Student: The target is the sulfurtransferase complex subunit TusD from Alcanivoracaceae.

Target sequence: MQFSILVTAGPETAAAVTALHTTEALLRSPYSLFRVFFYGDGVHLANRLIHPGRDGEAVASRWQSLVKDNALPARVCVGAALRRGVTDDTEGQRAGLKGNNLAEGFQLVGLGEWVEAARHSDRVLHFG

Starting minibinder: PSNYEKAIALLEEYKQVKEEAGTDQGEWIEDLMDAVEAAGLDDEQLEKVIENLEWLIRMAREAQ

Backbone model:
């Protein structure tokens, strides 16, 4: 059984934490993960410059470690990311932005990769 | 209705269900409708998308 995960909830939400825990549970399960797709405020989870504050849990940092350490198929909507100030060098330069903050292991893509996930997965889970 | 029309209607329903639950999904659902159209899916591929949208709607309603 193959799953895909959509995260539209940002780093200060319970939904982003639940998405992280669900992804971790899937990785321990016999089930497969086709894609993790970040849209809307969820794109901030791929921002390596996010700081959780003094009392906050570093959910974005935990997501970034999970993606990197497990080579997860993590895709971030390029339009939503750019609108929120999240970019790599390539897309940032193309959009006339300076700098980059996309965490290692995440890839900027279009929503066609979400449609592909929806047609290839047995179940799609949405957090947000 | 065609499978394309059914998928679009399910995206509209999902938007409404999520908005009733207090989340604003308009941005990505409208973009997703465009992406579904652009993908040029055949009927079998659309049936899979429809099954997943029906699942998402059911899960969202049960969470309320």
């Amino acid at each position: 059984m193959q799953f895909s995960i959509l995260v539209t909830a940002g780093p200060e939400t319970a939904a982003a934490v639940t998405a992280l825990h669900t992804t971790e549970a899937l990785l321990r399960s016999p089930y497969s993960l086709f894609r993790v797709f970040f849209y809307g405020d969820g794109v901030h989870l791929a921002n390596r410059l996010i700081h959780p504050g003094r009392d906050g849990e570093a959910v974005a940092s935990r997501w970034q470690s999970l993606v990197k350490d497990n080579a997860l198929p993590a895709r971030v909507c390029v339009g939503a990311a750019l609108r929120r100030g999240v970019t790599d060098d390539t897309e940032g330069q193309r959009a006339g932005l300076k700098g980059n903050n996309l965490a290692e292991g995440f890839q900027l893509v279009g929503l066609g990769e979400w449609v592909e996930a929806a047609r290839h997965s047995d179940r799609v889970l949405h957090f947000g | 209705p065609s499978n394309y029309e059914k998928a679009i209607a399910l995206l509209e329903e999902y938007k409404q269900v999520k908005e009733e639950a207090g989340t604003d999904q308009g941005e990505w659902i409208e973009d997703l409708m465009d992406a579904v159209e652009a993908a040029g899916l055949d009927d079998e591929q659309l049936e899979k998308v429809i099954e997943n949208l029906e699942w998402l709607i059911r899960m969202a309603r049960e969470a309320q």

Tutor: Every structure here is modelled, and every effect on binding is a prediction rather than a measurement.

Student: Is K48D in the binder a mutation I'd regret ordering?

Tutor: Probably; predicted binding gets worse. K48, on binder helix 3, lies against the target's R119 and forms a salt bridge with its D122. Aspartate keeps the first contact but loses the bridge, and binder V49 and L56 each lose a contact too. An acidic partner likely favors a positive charge here. The starting sequence remains our template, the best design so far.

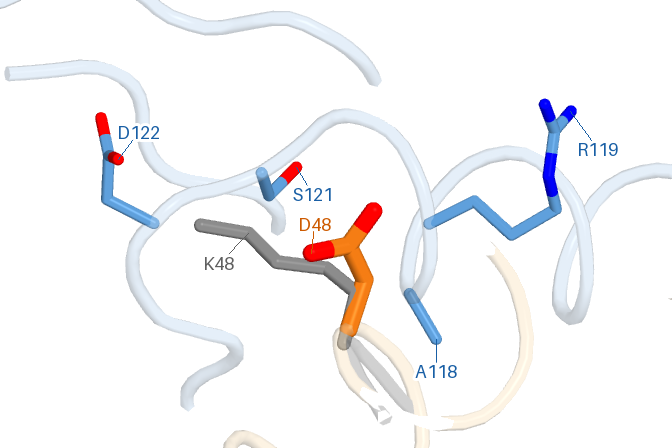
K48D, with the old side chain in gray, the new one in orange and target residues A118, R119, S121 and D122 in blue. The close-ups each come from a single predicted structure, whose polar contacts are dashed; only those that persist from model to model count as bonds in the text.

Student: Does K18L gain or lose affinity relative to the template?

Tutor: It is predicted to lose affinity. K18, on binder helix 1, hydrogen-bonds to the backbone of target G128. Leucine's side chain cannot do that and only grazes target H126, while binder Y14 stops packing against that histidine.

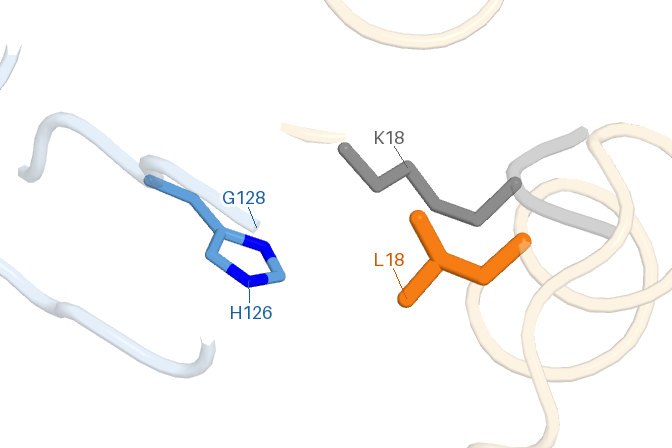
K18L beside target H126 and G128.

Student: Would you expect L56H to destabilise the complex?

Tutor: Yes, the predicted destabilisation is large. L56, on binder helix 3, rests against V124 and L125 in a target strand. Histidine is more polar and may suit that hydrophobic patch poorly, but the design has no reliable placement from which to read new contacts.

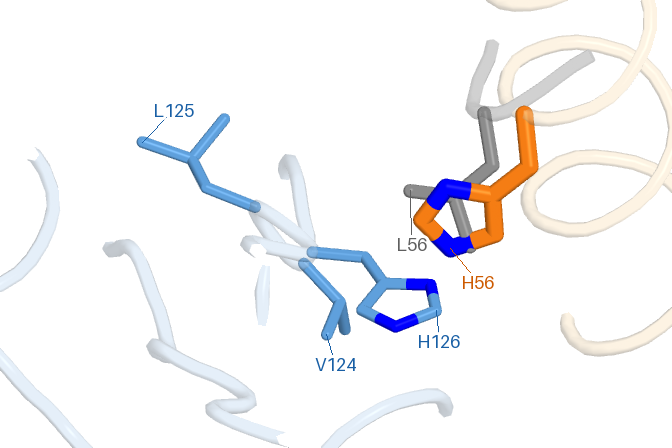
L56H with target V124, L125 and H126.

Student: Would I regret ordering N52F?

Tutor: Very likely; modelled binding gets far worse. N52, on binder helix 3, hydrogen-bonds to the target backbone at A118, S121 and V124, and touches R123 and V124. With phenylalanine, no convincing bound arrangement emerges. The ring cannot replace the amide's bonds and is probably too bulky as well.

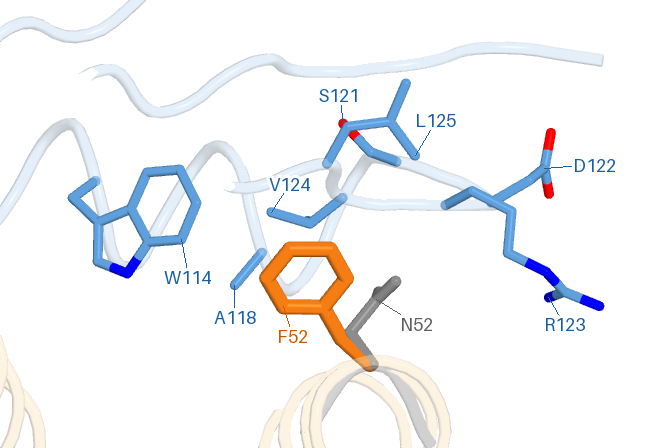
N52F laid onto the template's pose, with target residues including A118, S121 and V124.

Student: Does N52E raise or lower affinity?

Tutor: It lowers predicted affinity. Glutamate touches target A118 but keeps only the backbone bond to V124. Binder K48 loses its salt bridge and V49 its packing, despite new contacts from binder T23 and Q25. Asparagine both donates and accepts hydrogen bonds, whereas charged glutamate only accepts, so both replacements suggest that the amide matters.

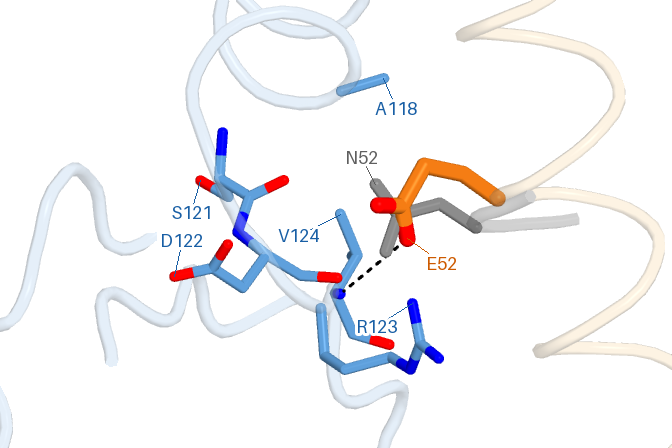
N52E among target A118, S121, D122, R123 and V124.

Student: Should L11F make the complex less stable?

Tutor: No, computed stability stays about the same. L11, on binder helix 1, has no consistent contact with the target. Phenylalanine reaches target W114, while binder L56 loses touch with target V124. The two changes may offset each other, and the template keeps leucine.

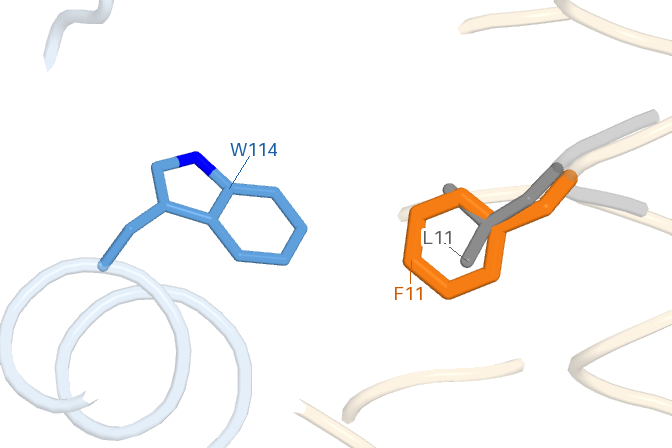
L11F near target W114.

Student: Is Y14L an order I'd regret, binding-wise?

Tutor: Very probably; binding is predicted to be much weaker. Y14, on binder helix 1, both leans on target H126 and hydrogen-bonds to it. Leucine, shorter and without a hydroxyl, makes no lasting target contact. Binder K18 picks up a bond to that histidine, apparently too little to compensate.

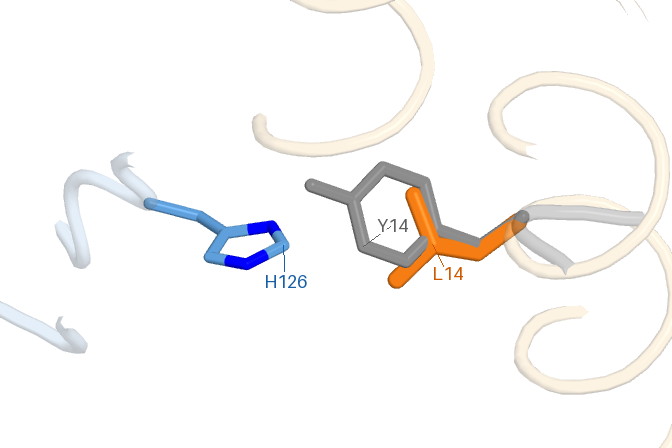
Y14L next to target H126.

Student: Does the D31Y design gain or lose affinity?

Tutor: It loses affinity in the prediction. D31, on binder helix 2, hydrogen-bonds to target Y39 and sits against target L111. Tyrosine retains the packing but drops the bond, suggesting that the short carboxylate is better placed to meet the target's hydroxyl.

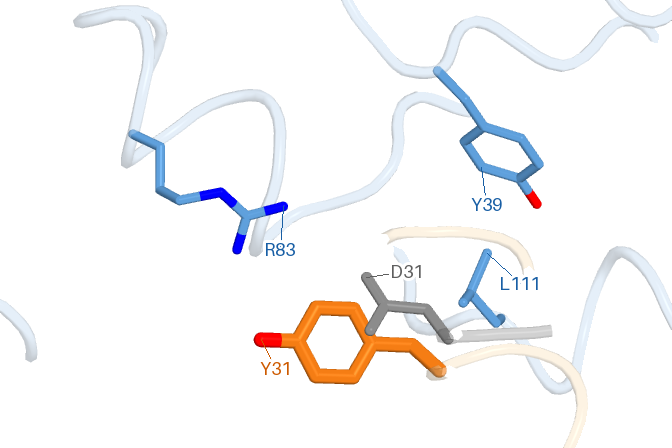
D31Y with target Y39, R83 and L111.

Student: Would you expect E27V to destabilise the complex?

Tutor: No, I'd expect much the same stability. E27, on binder helix 2, contacts the target's Y39 and forms salt bridges with its R83 and R84. Valine merely brushes that tyrosine, so the contacts alone don't explain the result. Salt bridges can be worth little where water competes for the charges. The template keeps glutamate.

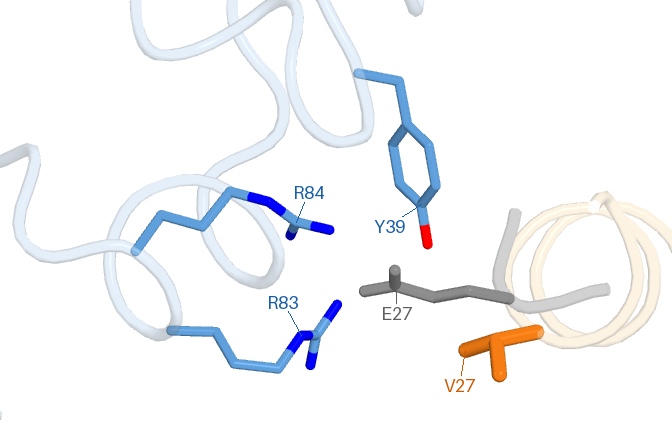
E27V alongside target Y39, R83 and R84.

Student: Would I be sorry to have ordered Q25Y?

Tutor: No, it improves predicted binding. Q25, in a binder loop, only skims the target's T8, H126 and G128. Tyrosine lies against H126 and G128 and hydrogen-bonds to T8, H126 and the G128 backbone. It plausibly helps by turning a loose approach into close contact. Q25Y joins the template.

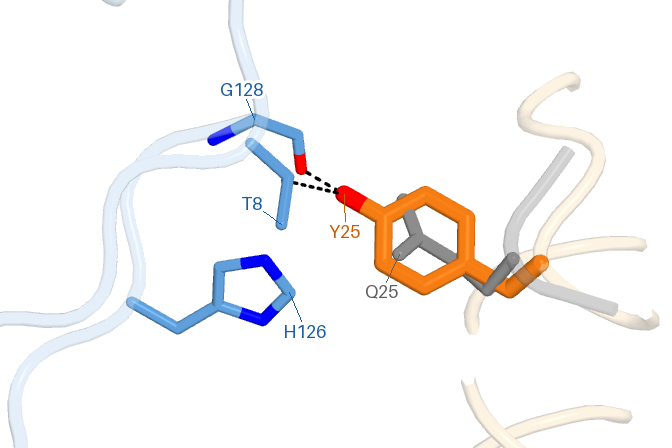
Q25Y with target T8, H126 and G128.

Student: Relative to that template, does Y14T gain or lose affinity?

Tutor: It is predicted to lose a great deal. The model cannot place this binder with confidence, so its contacts are unknown. Threonine has a hydroxyl, but is probably too short to reproduce tyrosine's bond and packing with target H126.

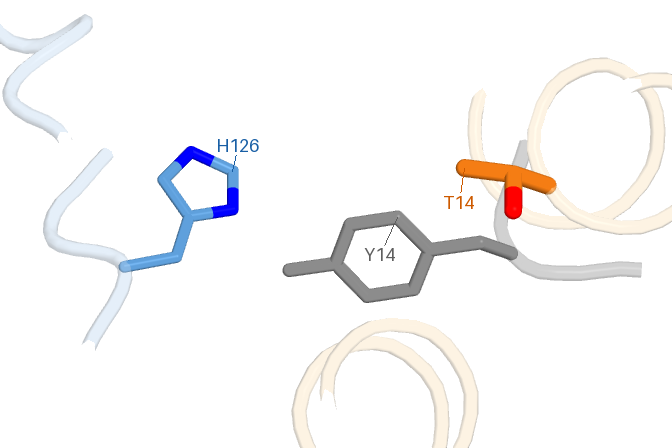
Y14T beside target H126.

Student: And would Y14A destabilise the complex?

Tutor: Yes, severely, according to the prediction, and again the binding arrangement is uncertain. Alanine removes both the ring and the hydroxyl that meet target H126. The leucine, threonine and alanine designs together point to a need for tyrosine's reach, without separating the ring's contribution from the hydrogen bond's.

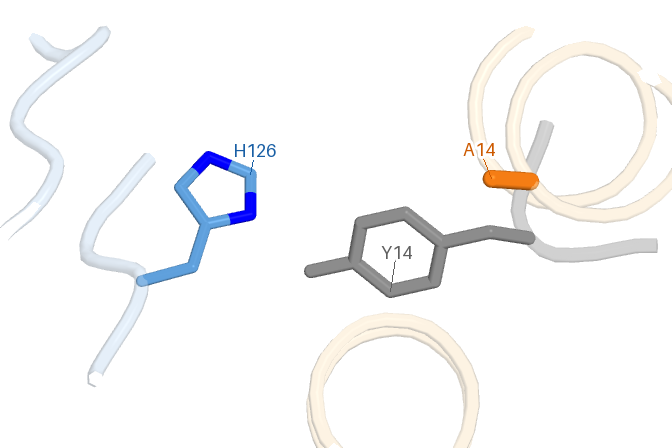
Y14A near target H126.

Student: Is A35L something I'd regret ordering?

Tutor: Most likely; computed binding is far worse. A35, on binder helix 2, tucks against L111 on a target helix. The leucine design yields no trustworthy pose. My inference is that the helices approach too closely for a larger side chain, even a hydrophobic one.

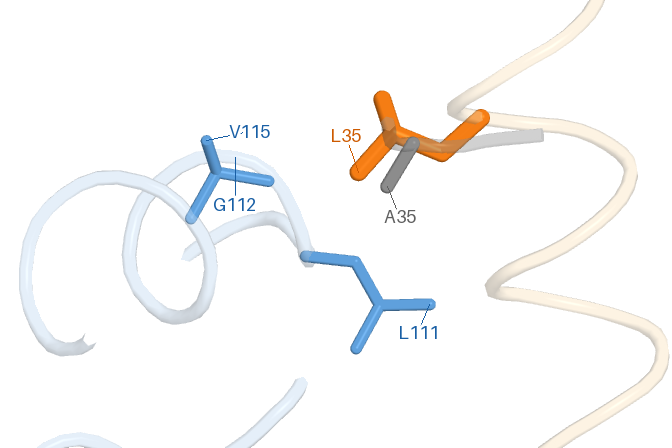
A35L with target L111, G112 and V115.

Student: Does W55K bring a gain or a loss of affinity?

Tutor: Neither is predicted. W55, on binder helix 3, lies along target R123 and bonds to the V124 backbone. Lysine bonds to the target's D122 backbone instead, but brings a positive charge near R123. Elsewhere, binder M59 gains contact with target L125, binder R58 no longer sits close to target R123, and binder N52 loses some contacts. These changes may balance out, and the template keeps tryptophan.

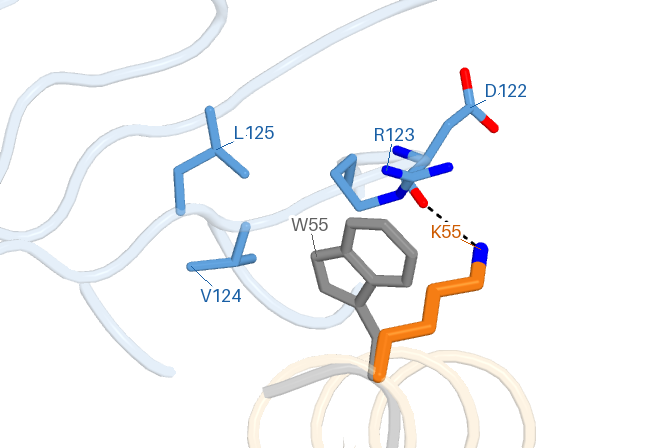
W55K alongside target D122, R123, V124 and L125.

Student: Would you expect P1M to unsettle the complex?

Tutor: No, predicted stability is essentially unchanged. Neither proline nor methionine at the binder's N-terminus makes persistent contact with the target, which fits a neutral result. The mutation is not carried forward.

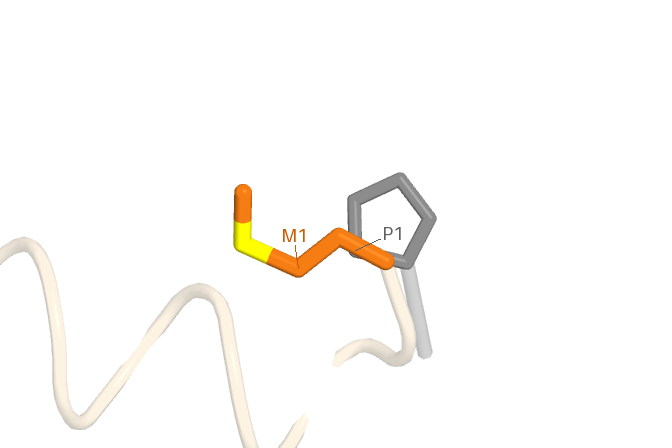
P1M, with no target residue close enough to be drawn.

Student: Would I regret ordering W28L?

Tutor: No, modelled binding improves. W28, on binder helix 2, touches the target's L6, Y39 and H126, whereas leucine touches only Y39. That loss of contacts doesn't explain the gain. Perhaps the smaller side chain fits with less strain, but that is conjecture. The template now carries Q25Y and W28L.

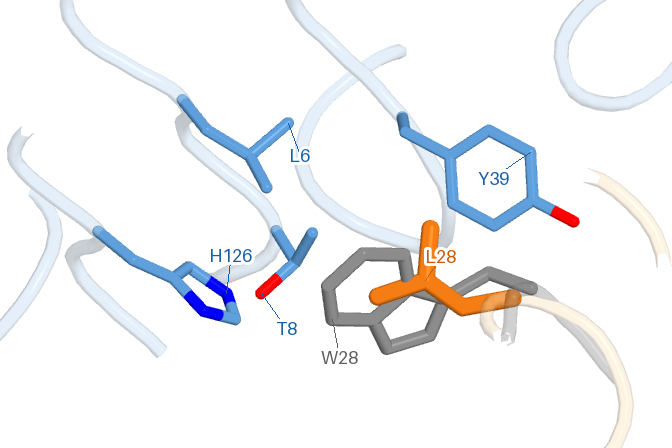
W28L among target L6, T8, Y39 and H126.

Student: Does D31W gain or lose affinity against this template?

Tutor: Predicted affinity falls sharply. Tryptophan presses against the target's Y39 and L111 but lacks aspartate's hydrogen bond to Y39, and binder L41 loses contact with target V115. As with D31Y, a large aromatic ring seems a poor exchange for a small hydrogen-bond acceptor.

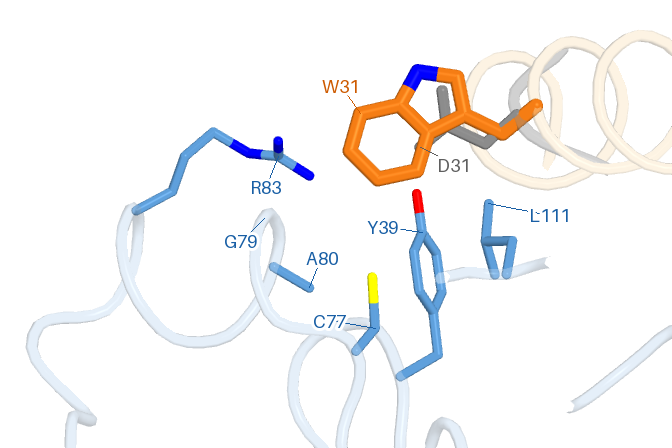
D31W with target residues including Y39, R83 and L111.

Student: Would you expect Y25L to destabilise the complex?

Tutor: No, the complex is predicted to be stabilised. In the template, the binder's loop residue Y25 contacts the target's T8, H126 and G128, bonding to T8 and the G128 backbone. Leucine retains only the packing against H126, so the contacts don't account for the improvement. Possibly those bonds hardly repay the cost of taking polar groups out of water. Leucine replaces tyrosine in the template.

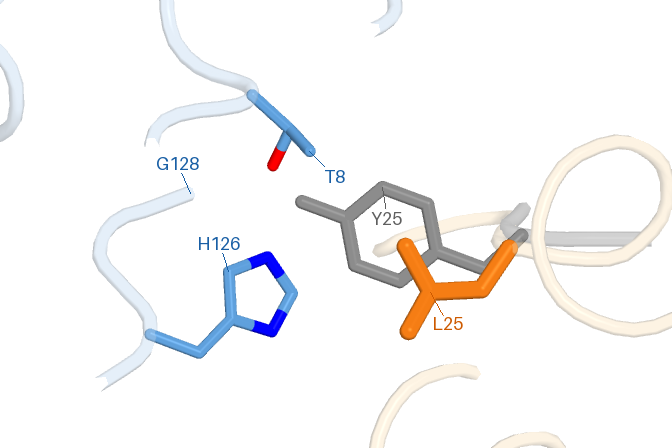
Y25L beside target T8, H126 and G128.

Student: Which design ranks highest overall?

Tutor: The one carrying Q25L and W28L relative to the start. Its predicted binding is far better than the starting design's, and its interface is modelled with confidence.

Its sequence: PSNYEKAIALLEEYKQVKEEAGTDLGELIEDLMDAVEAAGLDDEQLEKVIENLEWLIRMAREAQ

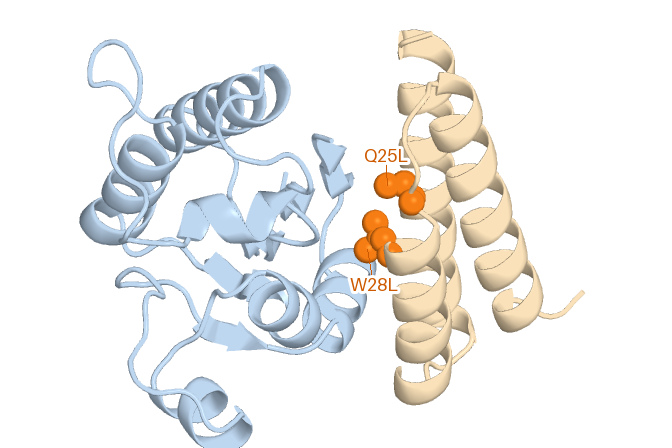
The whole final complex, with the target in pale blue, the binder in pale orange and the side chains of Q25L and W28L as orange spheres.

Student: So what does this target want from a binder?

Tutor: The predictions favor close contact with the target's C-terminal stretch. That means tyrosine at binder position 14 against target H126, asparagine at 52 bonding to the target backbone, and a hydrophobic leucine at 56 against target L125. Lysines at binder positions 18 and 48 add a bond to the target's G128 backbone and a salt bridge with its D122.

On binder helix 2, they favor small side chains at two sites: aspartate at 31, bonding to target Y39, and alanine at 35, against target L111. Leucine is preferred over tryptophan at binder position 28, at least alongside Y25, and then over tyrosine at 25. Binder positions 1, 11, 27 and 55 each tolerate the one mutation tried, without benefit.

They argue against shortening the binder's Y14, adding bulk at 31 or 35, replacing the amide at 52, putting histidine at 56, or giving up the lysines at 18 and 48. They also caution against judging a design by how much it touches, since both favored leucines contact less of the target than the aromatic residues they replace.